Researcher: The target is the iron-sulfur cluster repair di-iron protein from Bacillota.

Target sequence: MKDKQVDWREAPYGEFIDYIVNTHHAYTNQALSELSQLVTTILRVHGSSHPELSKLHRLFHSLKLELEQHFITEEEVVYPLIKQYEKDGSRETLAKAVEVFDQLESEHEGAGDILKEMREITSEYTLPSDACSTFDRTYALLQELETDLFQHIHLENTILHPRLRAELSKGS

Starting binder: QLPYLPSMSYVEYMDVYRRFMRRLRRRKRAENGEDGDGEVVMTEDDAEEFWRELMEYFEERERRRRR

Modeller: Every structure and binding effect discussed here is computed, not measured.

Researcher: What does Y10→L do in the binder's first helix?

Modeller: It is predicted to be tolerated, and the starting design remains the reference. Leucine keeps tyrosine's contacts with target L115, E146, L149, F150 and I153, and its backbone still bonds to E146. Losing the G112 contact and the hydrogen bond to H108's backbone apparently costs little.

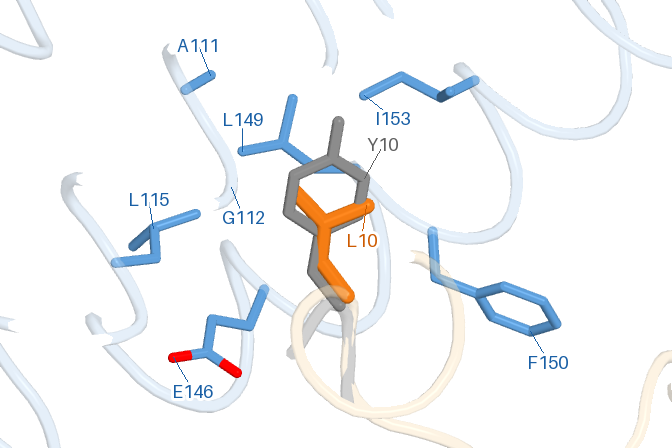
Y10→L, with the old side chain gray, the new one orange, and target residues including L115, E146 and F150 blue. Each close-up shows one of several predicted models, with close polar atoms joined by dashes; only those that persist from model to model count as bonds in the text.

Researcher: And E44→Y, in the second helix?

Modeller: That gives a poorer predicted binder. The glutamate rests against target P162 and A166. A bulky ring may fit badly there, but the variant cannot be placed reliably enough to tell.

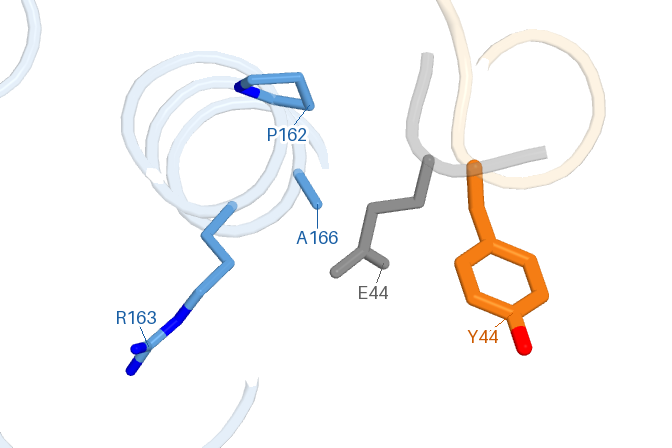
E44→Y overlaid on the earlier design's pose, beside target P162, R163 and A166.

Researcher: What about T43→V, in the loop before that helix?

Modeller: Predicted binding is essentially unchanged, so the reference stays. Either side chain only grazes target P162, which suggests the hydroxyl contributes little.

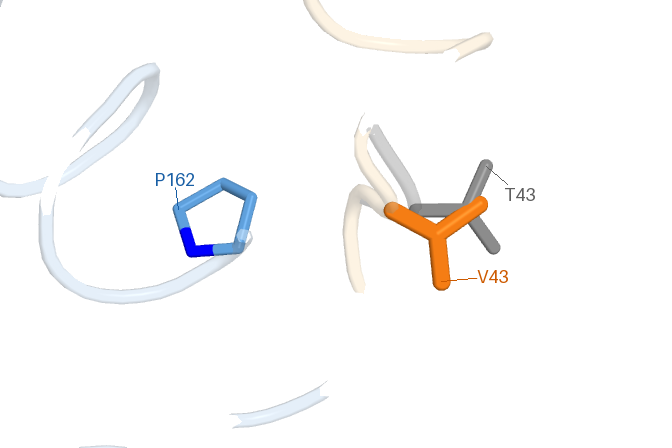
T43→V beside target P162.

Researcher: Suppose the helices take R18→H, A47→L and F50→Q together.

Modeller: The combination is predicted to be damaging. In the reference, R18 forms a salt bridge with target D113 and bonds to E109's backbone, while binder A47 and F50 lie against target T158. Losing the positive charge could hurt, but the variant's placement is uncertain and no mutation is isolated.

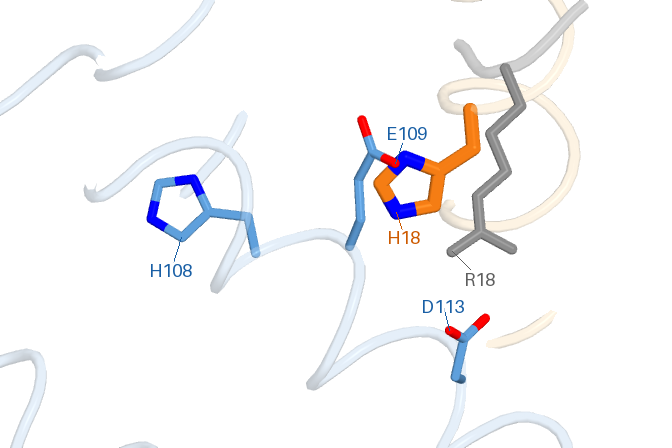
R18→H overlaid on the earlier design's pose, with target H108, E109 and D113.

Researcher: How about L5→I and P6→M in the opening loop, with F50→A?

Modeller: This is a poorer predicted binder. Originally L5 contacts target F150 and H154, P6 brushes target F150, and F50 meets target T158. The mutations may disturb that packing, though no dependable model shows how.

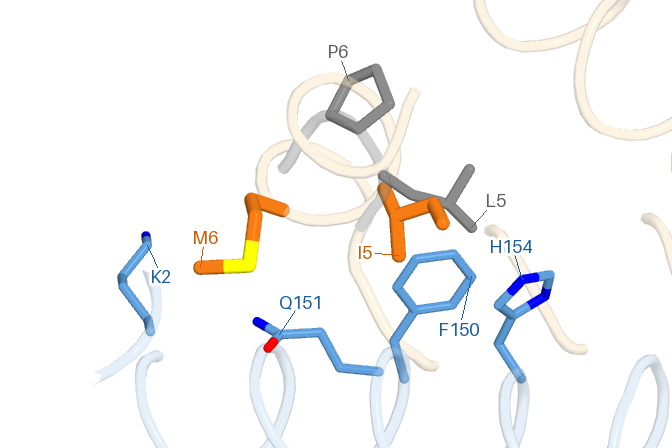
L5→I and P6→M with target K2, F150, Q151 and H154.

Researcher: What does M42→I do in the loop between the helices?

Modeller: It is predicted to be damaging. M42 hydrogen-bonds to target R165 through its backbone. Isoleucine branches close to the backbone and might reshape the loop, but its own contacts remain unresolved.

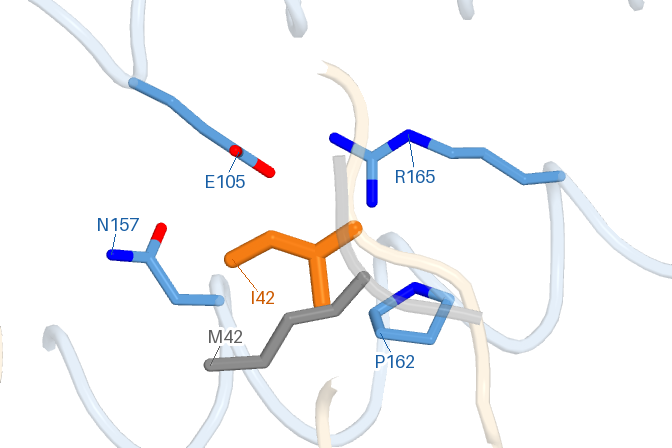
M42→I with target E105, N157, P162 and R165.

Researcher: And R18→K, M42→Q and F50→N together?

Modeller: They make a poorer predicted binder. The original residues engage target E109, D113, R165 and T158. Lysine keeps the charge but offers fewer hydrogen bonds, and the other mutations replace hydrophobic side chains with amides. Without a trustworthy pose, the cause stays open.

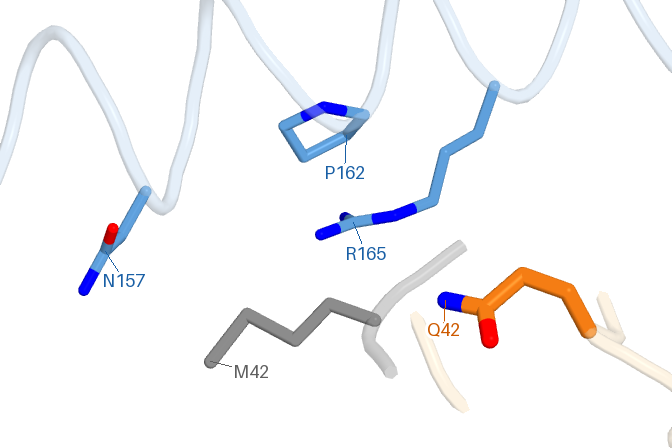
M42→Q overlaid on the earlier design's pose, near target N157, P162 and R165.

Researcher: What happens with V41→T, in the connecting loop?

Modeller: It is predicted to be strongly advantageous and becomes the reference. Threonine contacts target R165 as valine does, while binder M14 gains target H108 and binder Y17 gains target N157. A hydroxyl may suit these charged surroundings better than a methyl, though the local contacts hardly explain so large a gain.

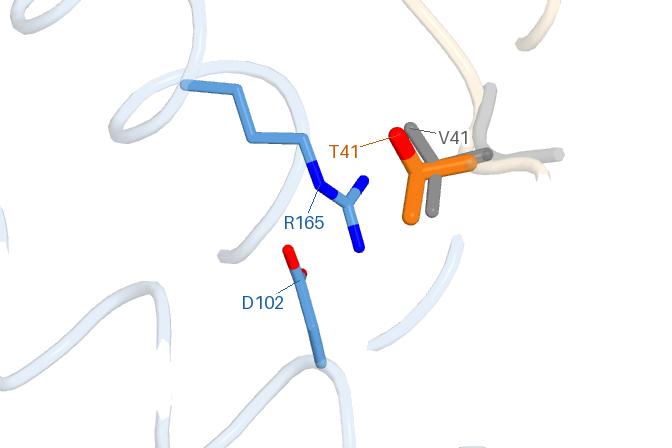
V41→T beside target D102 and R165.

Researcher: How does M8→L fare in the opening loop?

Modeller: It is predicted to be damaging. Both residues contact target F150, but the interface shifts elsewhere. Binder S9 and Y10 gain contacts, while binder V11 loses its backbone bond to target E146 and binder Y17 leaves target E109. Flexible methionine may fit more easily than branched leucine.

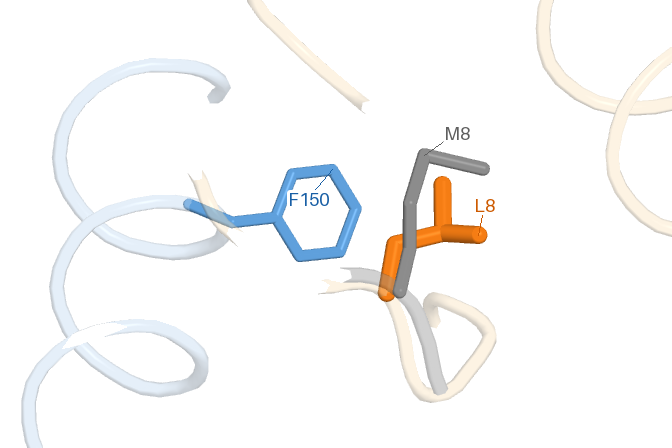
M8→L beside target F150.

Researcher: What about the loop mutations L2→M, L5→T and T41→H?

Modeller: The result is a better predicted binder, and all three enter the reference. H41 keeps the contact with target R165, adds D102 and hydrogen-bonds to E105. Position 2 lets go of target R9 and I159, and position 5 keeps target F150 but loses H154. Histidine's reach toward the acidic residues plausibly helps, though this variant cannot separate the effects.

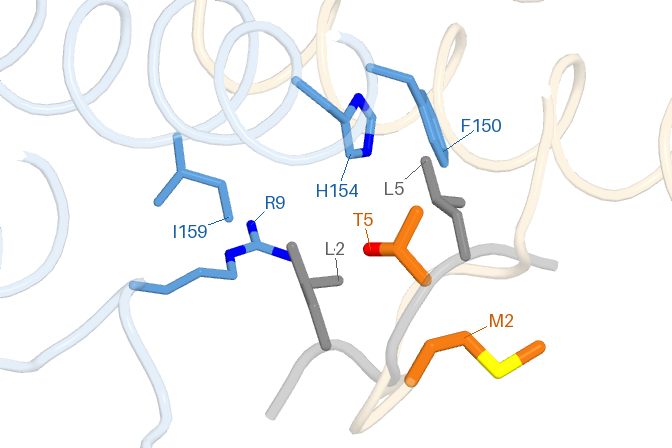
L5→T and L2→M with target R9, F150, H154 and I159.

Researcher: And M8→L with E44→L and F50→W?

Modeller: That set is predicted to be severely damaging. In the reference, M8 meets target F150, E44 meets target P162, R163 and A166, and F50 meets target H154 and T158. The new arrangement is uncertain. M8→L is already unfavorable alone, and removing a negative charge near R163 may add to the cost.

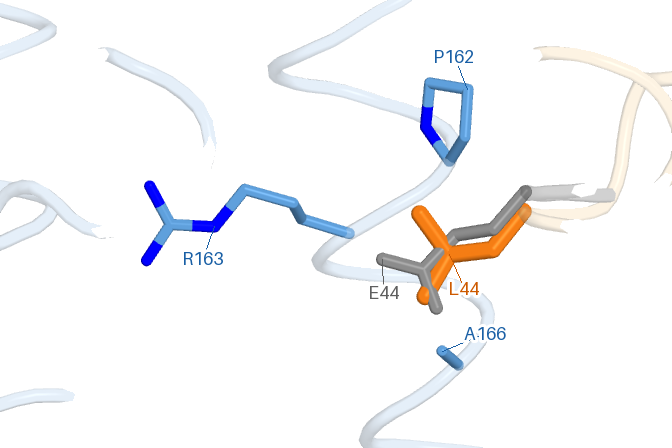
E44→L with target P162, R163 and A166.

Researcher: What does E39→P do in the connecting loop?

Modeller: It is predicted to be tolerated, leaving the reference as it is. Neither residue holds a steady contact with the target, which may explain why. Binder Y13 loses its hydrogen bond to target H154 without evident cost.

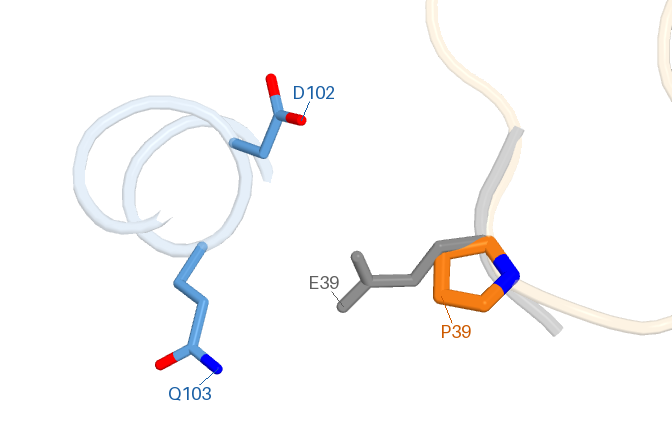
E39→P with target D102 and Q103.

Researcher: And S9→N, just before the first helix?

Modeller: The prediction is about level, so serine stays. Asparagine sits more firmly against target E146, but the backbones of binder Y10 and V11 lose hydrogen bonds to that residue. The changes may offset each other.

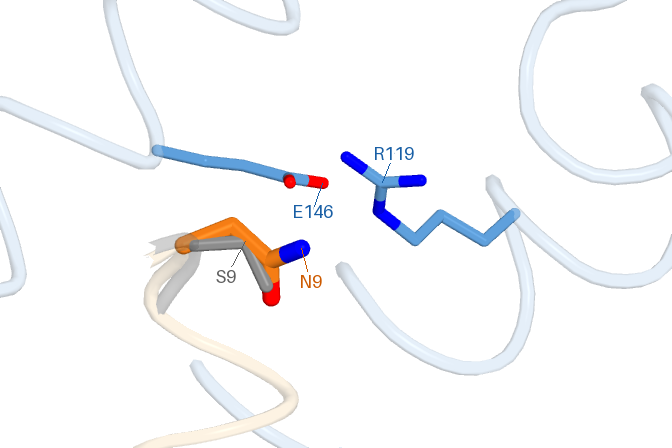
S9→N beside target R119 and E146.

Researcher: How does H41→S turn out?

Modeller: It makes a far poorer predicted binder. Serine retains target R165 but loses the D102 contact and the E105 hydrogen bond, and binder Y17 separates from target N157. This isolates position 41 and suggests that polarity is insufficient when the side chain is so small.

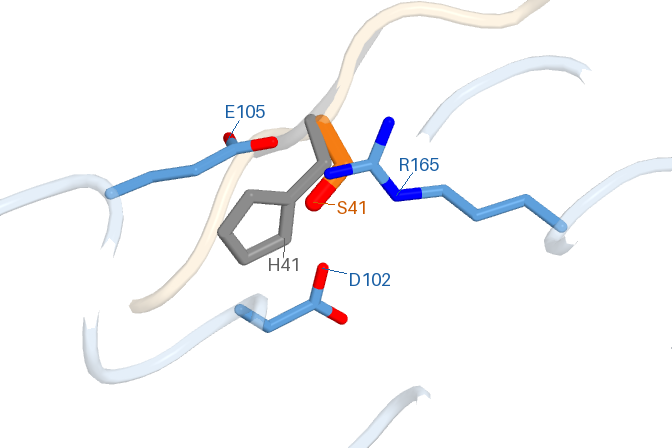
H41→S with target D102, E105 and R165.

Researcher: What about F50→M alone?

Modeller: It is predicted to be tolerated, but is not carried forward. Methionine loses target H154 and only skims T158. New contacts may compensate, including binder A47 with target P162 and binder L54 with target F150.

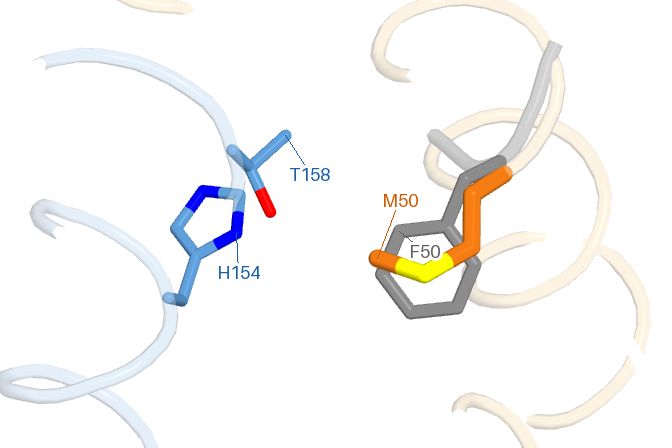
F50→M beside target H154 and T158.

Researcher: And Y10→V?

Modeller: This is predicted to be advantageous and becomes the reference. Valine keeps target E146, L149 and F150 and a backbone bond to E146, giving up tyrosine's wider contacts, including H108, L115 and I153. Binder S9 now hydrogen-bonds to target E146, while binder Y13 reaches target I153 and bonds to T158 instead of H154. Since leucine was merely tolerated, valine's smaller size may be what lets its neighbors settle.

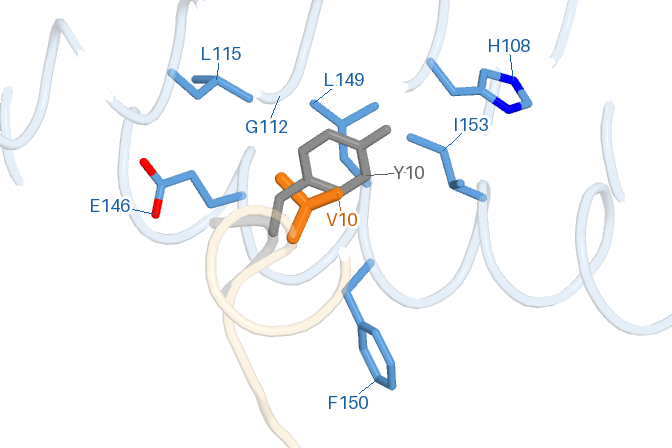
Y10→V with target residues including H108, E146, L149, F150 and I153.

Researcher: Suppose V10→L comes with G38→A in the connecting loop and W51→Y in the second helix.

Modeller: Together they are predicted to be damaging. L10 reaches target L115 and I153, but binder Y13 and M14 lose I153, and binder S9 loses its bond to target E146. Y51 only brushes target H154, where tryptophan sits firmly, and position 38 stays out of steady contact. Crowding at position 10 and thinner packing at 51 could both contribute.

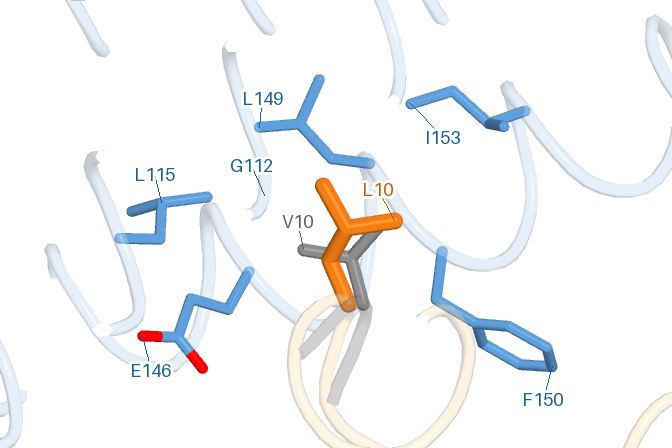
V10→L with target residues including L115, L149, F150 and I153.

Researcher: What about V10→Y and Y17→R in the first helix, plus E56→R in the second?

Modeller: That is a much poorer predicted binder. R17 trades the contact with target N157 for salt bridges to E105 and E109. Y10 regains its broad contacts, but binder M14 loses target H108 and I153. Position 56 has no steady partner either way. The new salt bridges apparently cannot make up for the other changes.

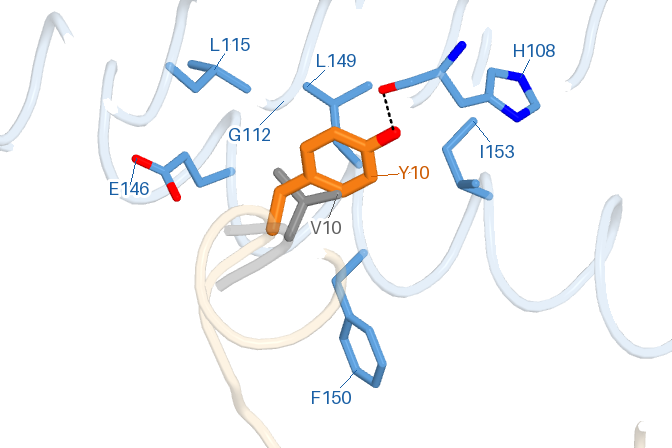
V10→Y with target residues including H108, G112, L115 and E146.

Researcher: And M2→F and E39→Y in the loops, with L54→N in the second helix?

Modeller: They are predicted to be severely damaging. Position 2 loses target Q5, position 54 loses a light touch on target F150, and binder Y13 loses its bond to target T158. Y39 replaces a like-charge approach to target D102 with packing, which looks helpful. These modest changes do not readily explain the size of the drop.

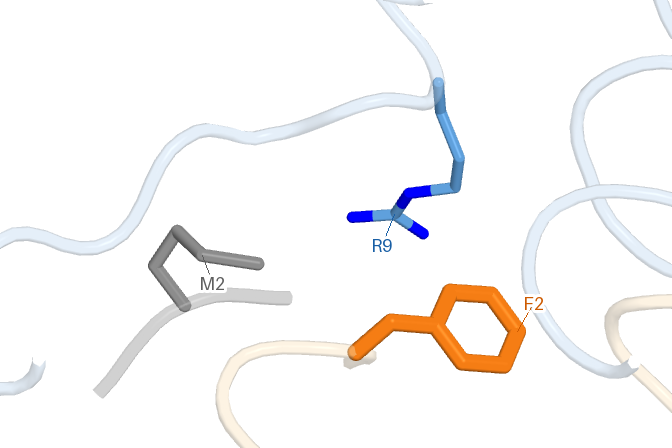
M2→F, with the old binder overlaid on the new pose, near target R9.

Researcher: Which design is best overall?

Modeller: The reference established by Y10→V, a far better predicted binder than the start, with a confidently modelled interface. It carries L2→M, L5→T, Y10→V and V41→H.

Its sequence: QMPYTPSMSVVEYMDVYRRFMRRLRRRKRAENGEDGDGEVHMTEDDAEEFWRELMEYFEERERRRRR

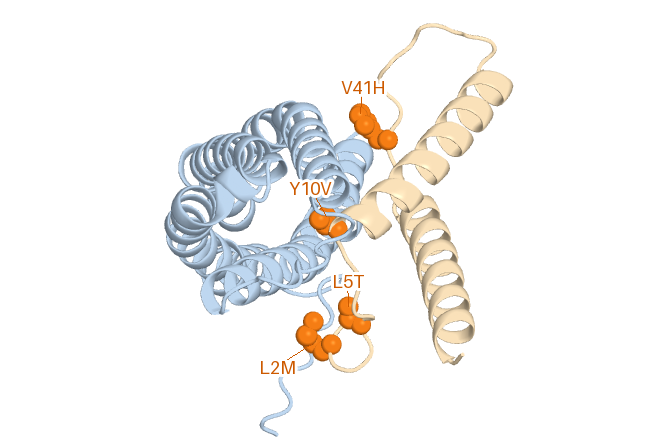
The whole final complex, with the target pale blue, the binder pale orange and side chains that differ from the start as orange spheres.

Researcher: What does this target want from a binder?

Modeller: The predictions favor compact hydrophobic packing around target L149, F150 and I153, supplied by binder M8, V10, Y13 and M14, with binder S9 and the V10 backbone bonding to target E146. At position 10, valine does better than tyrosine despite touching less. Alongside, binder D15 pairs with target K116 and binder R18 with target E109 and D113, though neither pairing is tested alone.

At binder position 41, they favor a polar side chain larger than serine. Threonine improves on valine, and histidine spans target R165 and the nearby acids, bonding to D102 in the final model. In the second helix, they favor keeping E44 against target P162, R163 and A166, a hydrophobic residue at 50 near target T158 and, less certainly, W51 against target H154.

The clearest mutations to avoid are H41→S, M8→L, M42→I and E44→Y, each predicted to weaken binding on its own.